Mutating a minibinder against a hydrogenase maturation protease

A phenylalanine, flanked by glycines, sits in a loop of the hydrogenase maturation protease that served as the target here. The binder was a helical protein of 63 residues, changed one mutation at a time. Each design was compared with the incumbent, the best design up to that point. All structures and effects came from a predictive model, and none was measured.

Target sequence: MGCVNGMIKAIGIGNRLMMDDGIAIEILENLKNNLESMGIQVIIGETDFQSCFHQLKEDDFVIILDAAYSGKAAGSIHLYNLEEVITTYGETGFQHDMSIFDLMRLYSNPLRGCLIGIEAAEAGFGCELSEALKGVFNEICLEVERIICEKVRWFSGYVK

Starting binder: MPYPPDDLRDLYFALRVGARFGNDEEVLEAIAEYLQNNYDKMSPKEREQFLSVIDALRERIKQ

Predicted starting complex, target first:
């Protein structure tokens, strides 16, 4: 059968050596067994996002996790539709950094899915999360898992 | 939301670029030099954080 496993992919990007910048990777490593049991492919991309992007296929539903630096409360969760992010991202003032947004704009077939941002408390040198994110890590994992499960049910309902 | 201090910003970007472009030895050397030059001004927590990154980079380079 195998039709479900190739359709939903969860990608964690970030840098484990920069404290909370590794939050998405820590979350996906924690959830990996549960997510895979639901047919979700977990991809730990770290900073090599371009390599991760080449694993994606046209009909995939892609869930991207990343740290957010928007000035909101540490550990808060931001949810964006990828189609909306691509449409509204790309204002002329951005630098030439290769971001997930820039990679999505280069492809002829836009990806479907969502971006889950986890607000960082601190992004300095260090291999561990900040104390602020450590204190709420299990809570963040539960909420991210709930969001992902919701998306899986929604995506599965679409193919009916 | 806290960002890296200005004196660490260049090292932060070097770590991300180096990991992406594969020159971890240059990044390791830069971080080790910063630690050496600033050791007496750093808190014990900051020292341990930098040492842990140095150890992780050394381990990655062995691979």
């Amino acid at each position: 059968m195998g039709c479900v496993n190739g359709m939903i992919k969860a990608i964690g990007i970030g840098n484990r050596l920069m404290m909370d910048d590794g939050i998405a990777i820590e979350i996906l490593e924690n959830l990996k067994n549960n997510l895979e049991s639901m047919g979700i492919q977990v991809i730990i991309g770290e900073t090599d996002f371009q390599s991760c992007f080449h694993q994606l296929k046209e009909d995939d539903f892609v869930i991207i996790l990343d740290a957010a630096y928007s000035g909101k409360a540490a550990g808060s969760i931001h949810l964006y539709n990828l189609e909306e992010v691509i449409t509204t991202y790309g204002e002329t003032g951005f630098q030439h950094d290769m971001s997930i947004f820039d990679l999505m704009r280069l492809y002829s077939n836009p990806l479907r899915g969502c971006l889950i941002g986890i607000e960082a408390a601190e992004a300095g040198f260090g291999c561990e999360l900040s104390e602020a994110l450590k204190g709420v890590f299990n809570e963040i994992c539960l909420e991210v898992e709930r969001i992902i499960c919701e998306k899986v049910r929604w995506f599965s309902g679409y193919v009916k | 939301m806290p960002y890296p201090p200005d004196d660490l910003r260049d090292l932060y970007f070097a770590l991300r670029v180096g990991a992406r472009f594969g020159n971890d030895e240059e990044v390791l050397e830069a971080i080790a030099e910063y630690l050496q030059n600033n050791y007496d001004k750093m808190s014990p927590k900051e020292r341990e954080q930098f040492l842990s990154v140095i150890d992780a980079l050394r381990e990655r380079i062995k691979q």

The model could not place the starting binder on the target with confidence, so its residues had no reliable contacts. The first design, P4I, replaced a proline in the binder's opening loop. It was predicted to be harmless but no help. The placement stayed uncertain, and the start remained the incumbent.

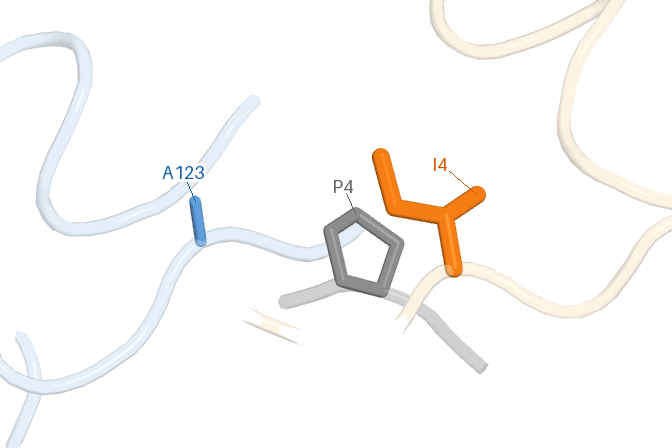
P4I near target Ala123, with the old side chain gray, the new one orange and the target's residues blue. Here and below, any dashes link polar atoms that lie close in one sampled model; only those that persist from model to model count as bonds in the text.

Q49M exchanged a polar glutamine in the binder's third helix for a nonpolar side chain of similar length. By the model, this design was less likely to bind. No dependable structure emerged to explain why.

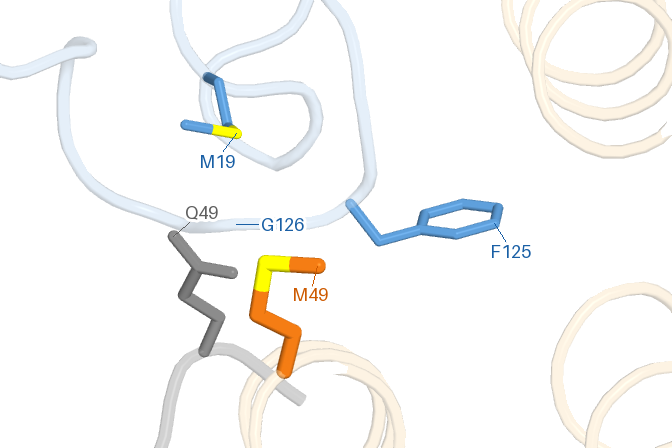
Q49M with target Met19, Phe125 and Gly126.

In the same helix, V53D put a negative charge in place of a small hydrophobic group. The mutation was predicted to be harmful. Aspartate is costly to bury and forms helices poorly, though the uncertain placement left either explanation a guess.

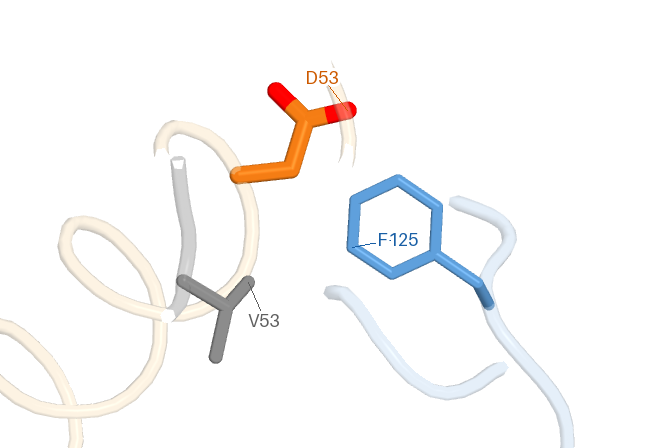
V53D near target Phe125, with the old binder laid onto the new pose.

M1A shortened the binder's first residue. The predicted effect was neutral, and the binder still had no clear place on the target.

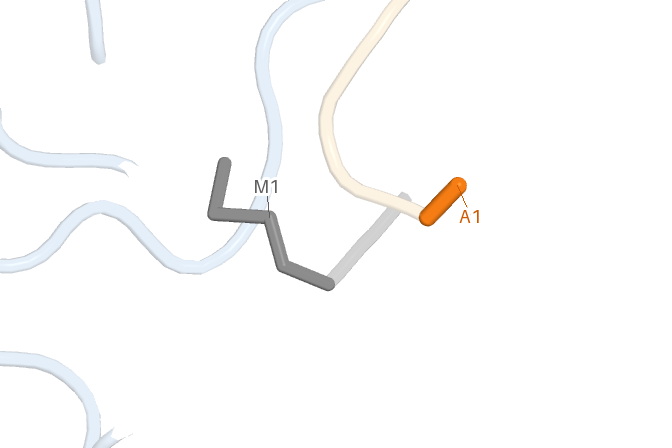
M1A, with the old binder laid onto the new pose and no target residue close enough to draw.

F50L traded an aromatic ring in the third helix for a smaller, branched side chain. It was predicted to destabilize the complex. Lost hydrophobic bulk may have mattered, but there were no trustworthy contacts to check.

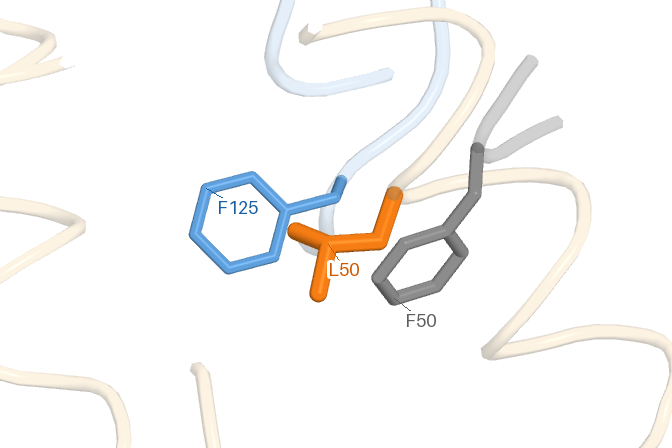
F50L beside target Phe125.

L8M swapped a leucine in the first helix for the more flexible methionine. The model found this conservative change about as likely to bind as the start, and no easier to place.

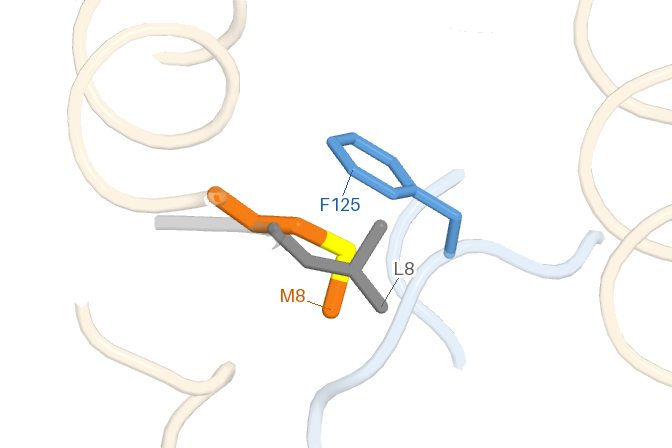
L8M beside target Phe125.

L57F enlarged a hydrophobic residue in the third helix. This was predicted to be harmful. The ring may have crowded its neighbors, although the structure remained too doubtful to tell.

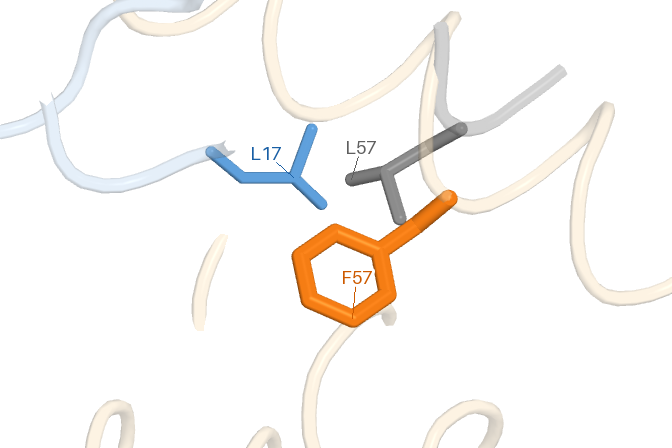
L57F beside target Leu17.

Q49R returned to binder Gln49, still without known contacts, and gave it a long, positively charged side chain. The mutation was predicted to stabilize the complex, and the design became the incumbent. The binder now had a credible placement, with Arg49 lying against target Met19 and Gly126 and forming a salt bridge with target Glu122. Since methionine had failed here, the charged tip probably mattered more than the nonpolar stem.

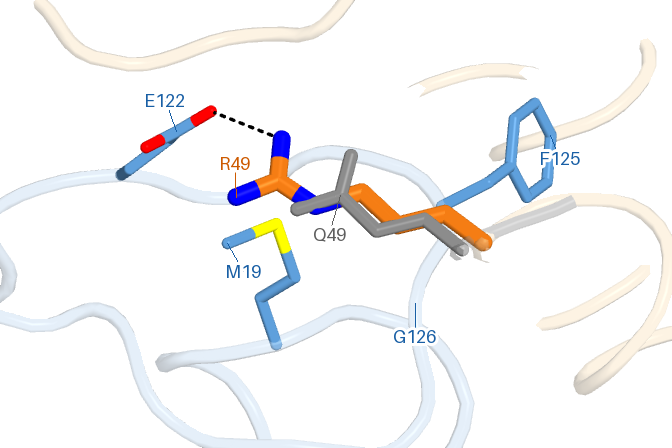
Q49R with target Met19, Glu122, Phe125 and Gly126.

D24Y changed an aspartate in the second helix that had no lasting contact with the target. The prediction was essentially unchanged, so the incumbent stayed. The tyrosine found no partner either. Elsewhere, binder Tyr12 gained contact with target Gly124, while binder Leu8 left target Phe125 and binder Arg20 lost its salt bridge with target Asp48.

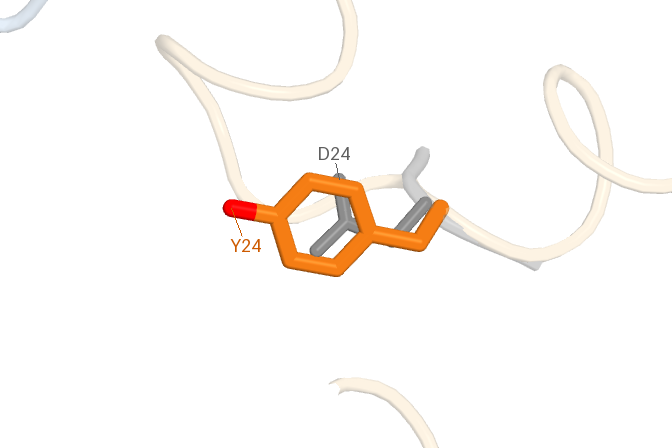
D24Y, with no target residue close enough to draw.

R60L replaced an arginine in the third helix that only grazed target Leu17. By the model, the design was far less likely to bind, and it could no longer be placed reliably. So faint a contact did not explain the loss. Arg60 may have contributed through its charge or by supporting the binder's fold.

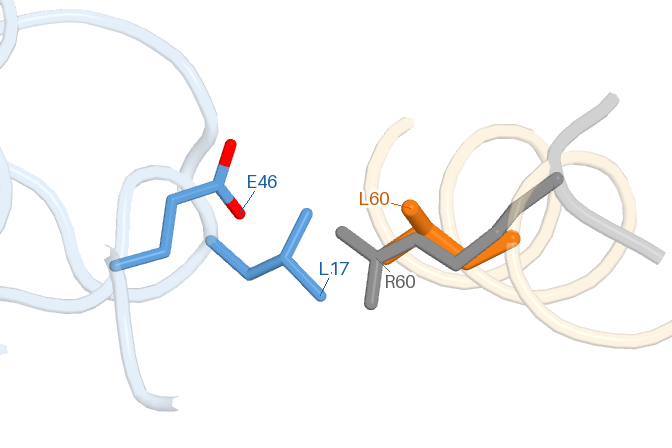
R60L with target Leu17 and Glu46.

A19L enlarged an alanine in the first helix that just brushed target Thr47. It was predicted to stabilize the complex greatly, and this design took over as the incumbent. The binder shifted, with Leu19 settling against target Asn15 and Met18. Binder Tyr12 gained hydrogen bonds to target Tyr69 and the backbone of target Met18, while binder Leu15 left target Leu17 and binder Arg20 parted from target Asp48. Leucine probably filled space that alanine could not reach, favoring a better seat for the whole helix.

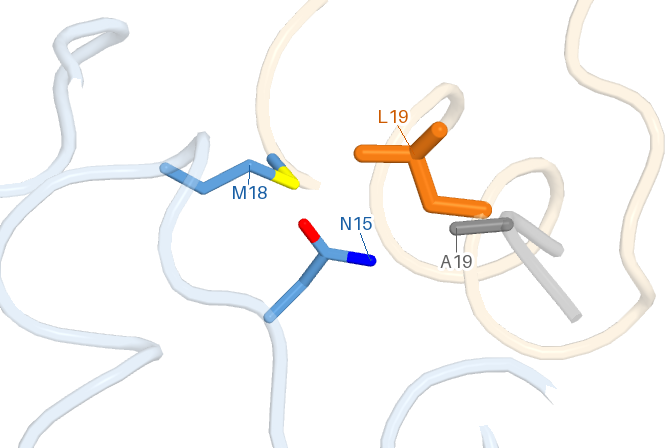
A19L with target Asn15 and Met18, the old binder laid onto the new pose.

Y12Q came next. Besides making those hydrogen bonds, binder Tyr12 rested among target Met18, Tyr69, Ala123, Gly124 and Phe125. The mutation was predicted to be very harmful. Glutamine kept only the packing on Met18 and Phe125, and binder Phe13 and Phe21 lost contacts too. Although glutamine can form hydrogen bonds, it apparently could not replace a broad ring that holds a hydroxyl at a fixed reach.

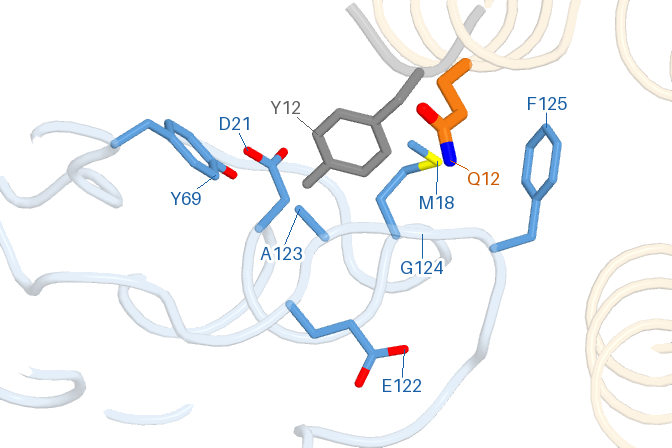
Y12Q with target Met18, Tyr69, Ala123, Gly124 and Phe125.

R9F put an aromatic ring on the first helix, where the arginine had no persistent target contact. Binding became much less likely, by the model. Phenylalanine made no steady contact either, but the binder moved. Its Leu15 picked up contacts with target Asn15 and Met18, while its Tyr12 lost the hydrogen bonds to target Met18 and Tyr69. The damage seemed indirect, and the contacts did not reveal what caused the shift.

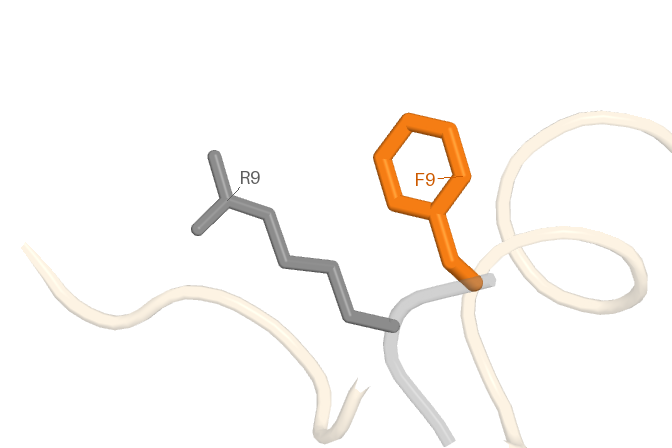
R9F, with the old binder laid onto the new pose and no target residue close enough to draw.

F13A removed a ring in the first helix that lay against target Tyr69, His96 and Ala123. The model predicted a strongly destabilized complex. Alanine did not reach the target, binder Tyr12 again lost its hydrogen bonds, and binder Leu8 came off target Phe125. Phe13 therefore probably both supplied packing and braced its neighbor.

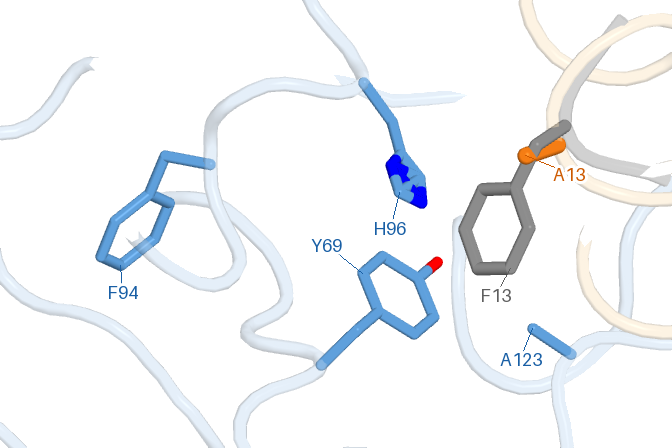
F13A with target Tyr69, Phe94, His96 and Ala123.

R49L replaced the binder arginine that touched target Met19 and Gly126 and paired with target Glu122. It was predicted to be severely harmful, and the binder lost its defined placement. Glutamine, methionine and leucine had each fared worse than arginine here, suggesting that the position needed reach combined with positive charge.

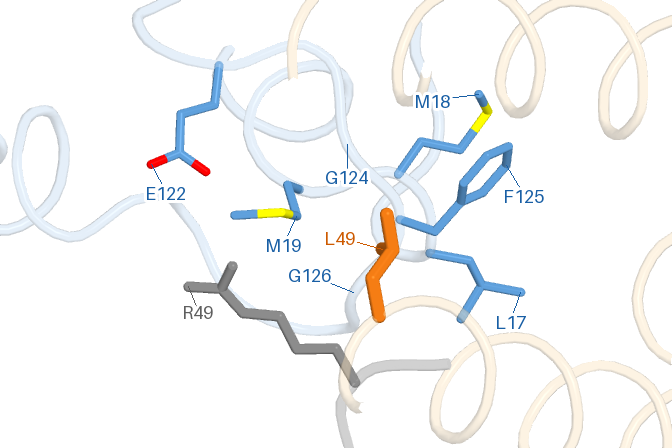
R49L with target Met19, Glu122, Phe125 and Gly126, the variant laid onto the earlier design's pose.

I31T altered an isoleucine in the second helix that leaned on target Phe125. This design was far less likely to bind, by the model, and had no reliable placement. Threonine is branched like isoleucine but smaller and polar, so it probably made a poor partner for the ring and may have weakened the binder's core.

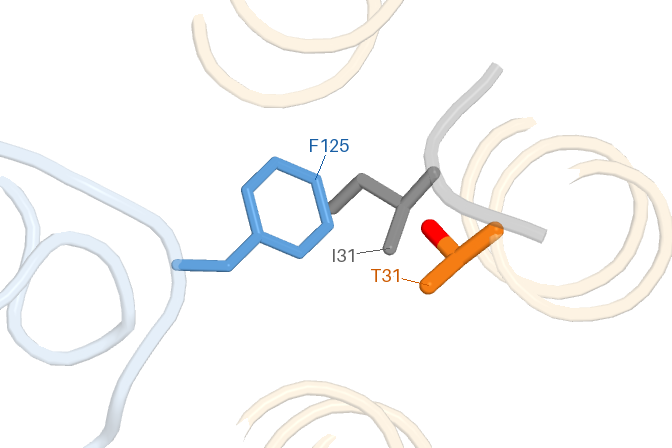
I31T beside target Phe125.

L15A trimmed a leucine in the first helix that also pressed on target Phe125. The mutation was predicted to be helpful, and the design became the incumbent. Ala15 kept the Phe125 contact and added one with target Met18, while binder Pro4 reached target Ala123. The smaller side chain likely let the helix sit closer to the target.

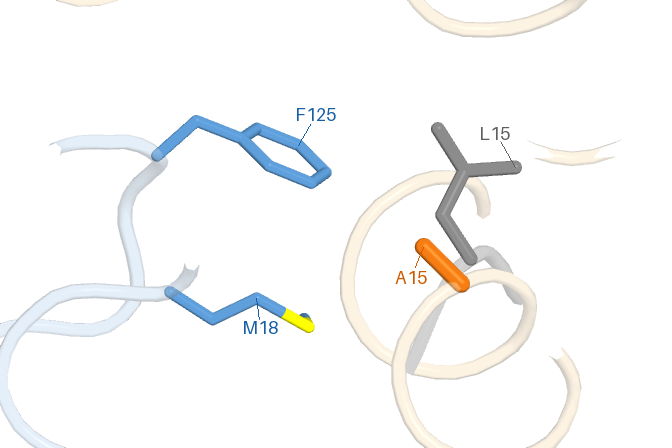
L15A with target Met18 and Phe125.

D24Y was then tried on this incumbent, where binder Asp24 still had no stable target contact. It was again predicted to be harmless, with no gain, and was not kept. Tyrosine only skimmed target Thr47, consistent with a position at the edge of the interface.

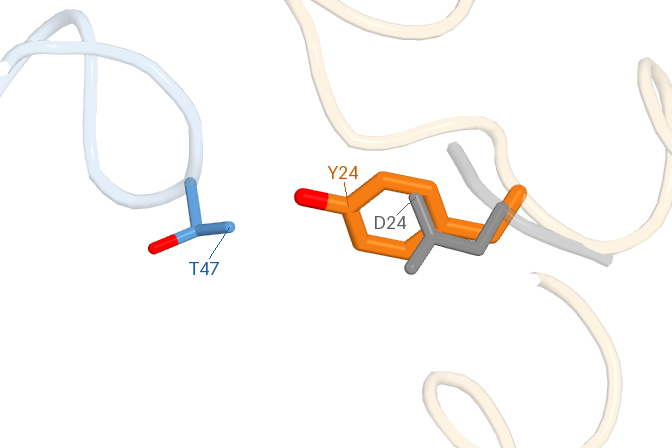
D24Y near target Thr47.

The best design overall carried Q49R, A19L and L15A. By the model, it was far more likely to bind than the start, and its interface was predicted with confidence.

Final binder: MPYPPDDLRDLYFAARVGLRFGNDEEVLEAIAEYLQNNYDKMSPKERERFLSVIDALRERIKQ

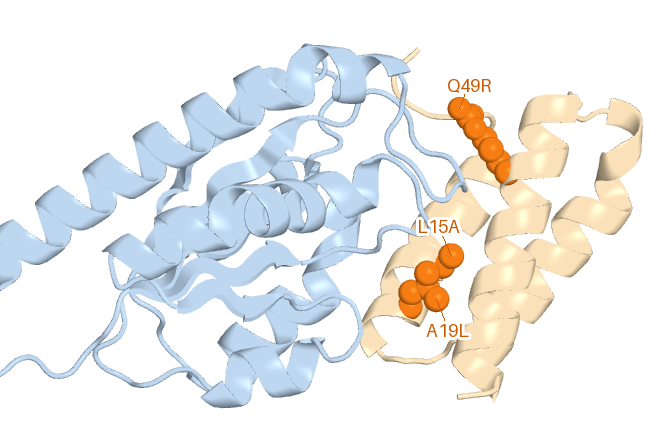
The final complex, with the target pale blue, the binder pale orange and the side chains that differ from the start as orange spheres.

The predictions favored a hydrophobic cradle for target Phe125, built from binder Leu8, Leu11, Tyr12, Ala15, Ile31, Phe50 and Val53. Along the binder's first helix, they favored tyrosine at 12 for packing and hydrogen bonds, a ring at 13 against target Tyr69, a small residue at 15, and leucine at 19 against target Asn15 and Met18. Binder Val53, Ala56 and Leu57 covered target Leu17.

Positive charge was also favored. Arginine was the best residue tried at binder position 49, although its salt bridge with target Glu122 did not persist in the final model. Binder Arg16 and Arg20 formed salt bridges with the target's acidic cluster of Asp21, Asp66 and Asp97, but neither was tested by mutation.

The predictions argued against polar substitutions at binder positions 31 and 53, against removing the rings at 12, 13 and 50, and against extra bulk at 15 or 57. They also disfavored hydrophobic replacements for binder Arg9, Arg49 and Arg60, even where the arginine had little or no contact with the target.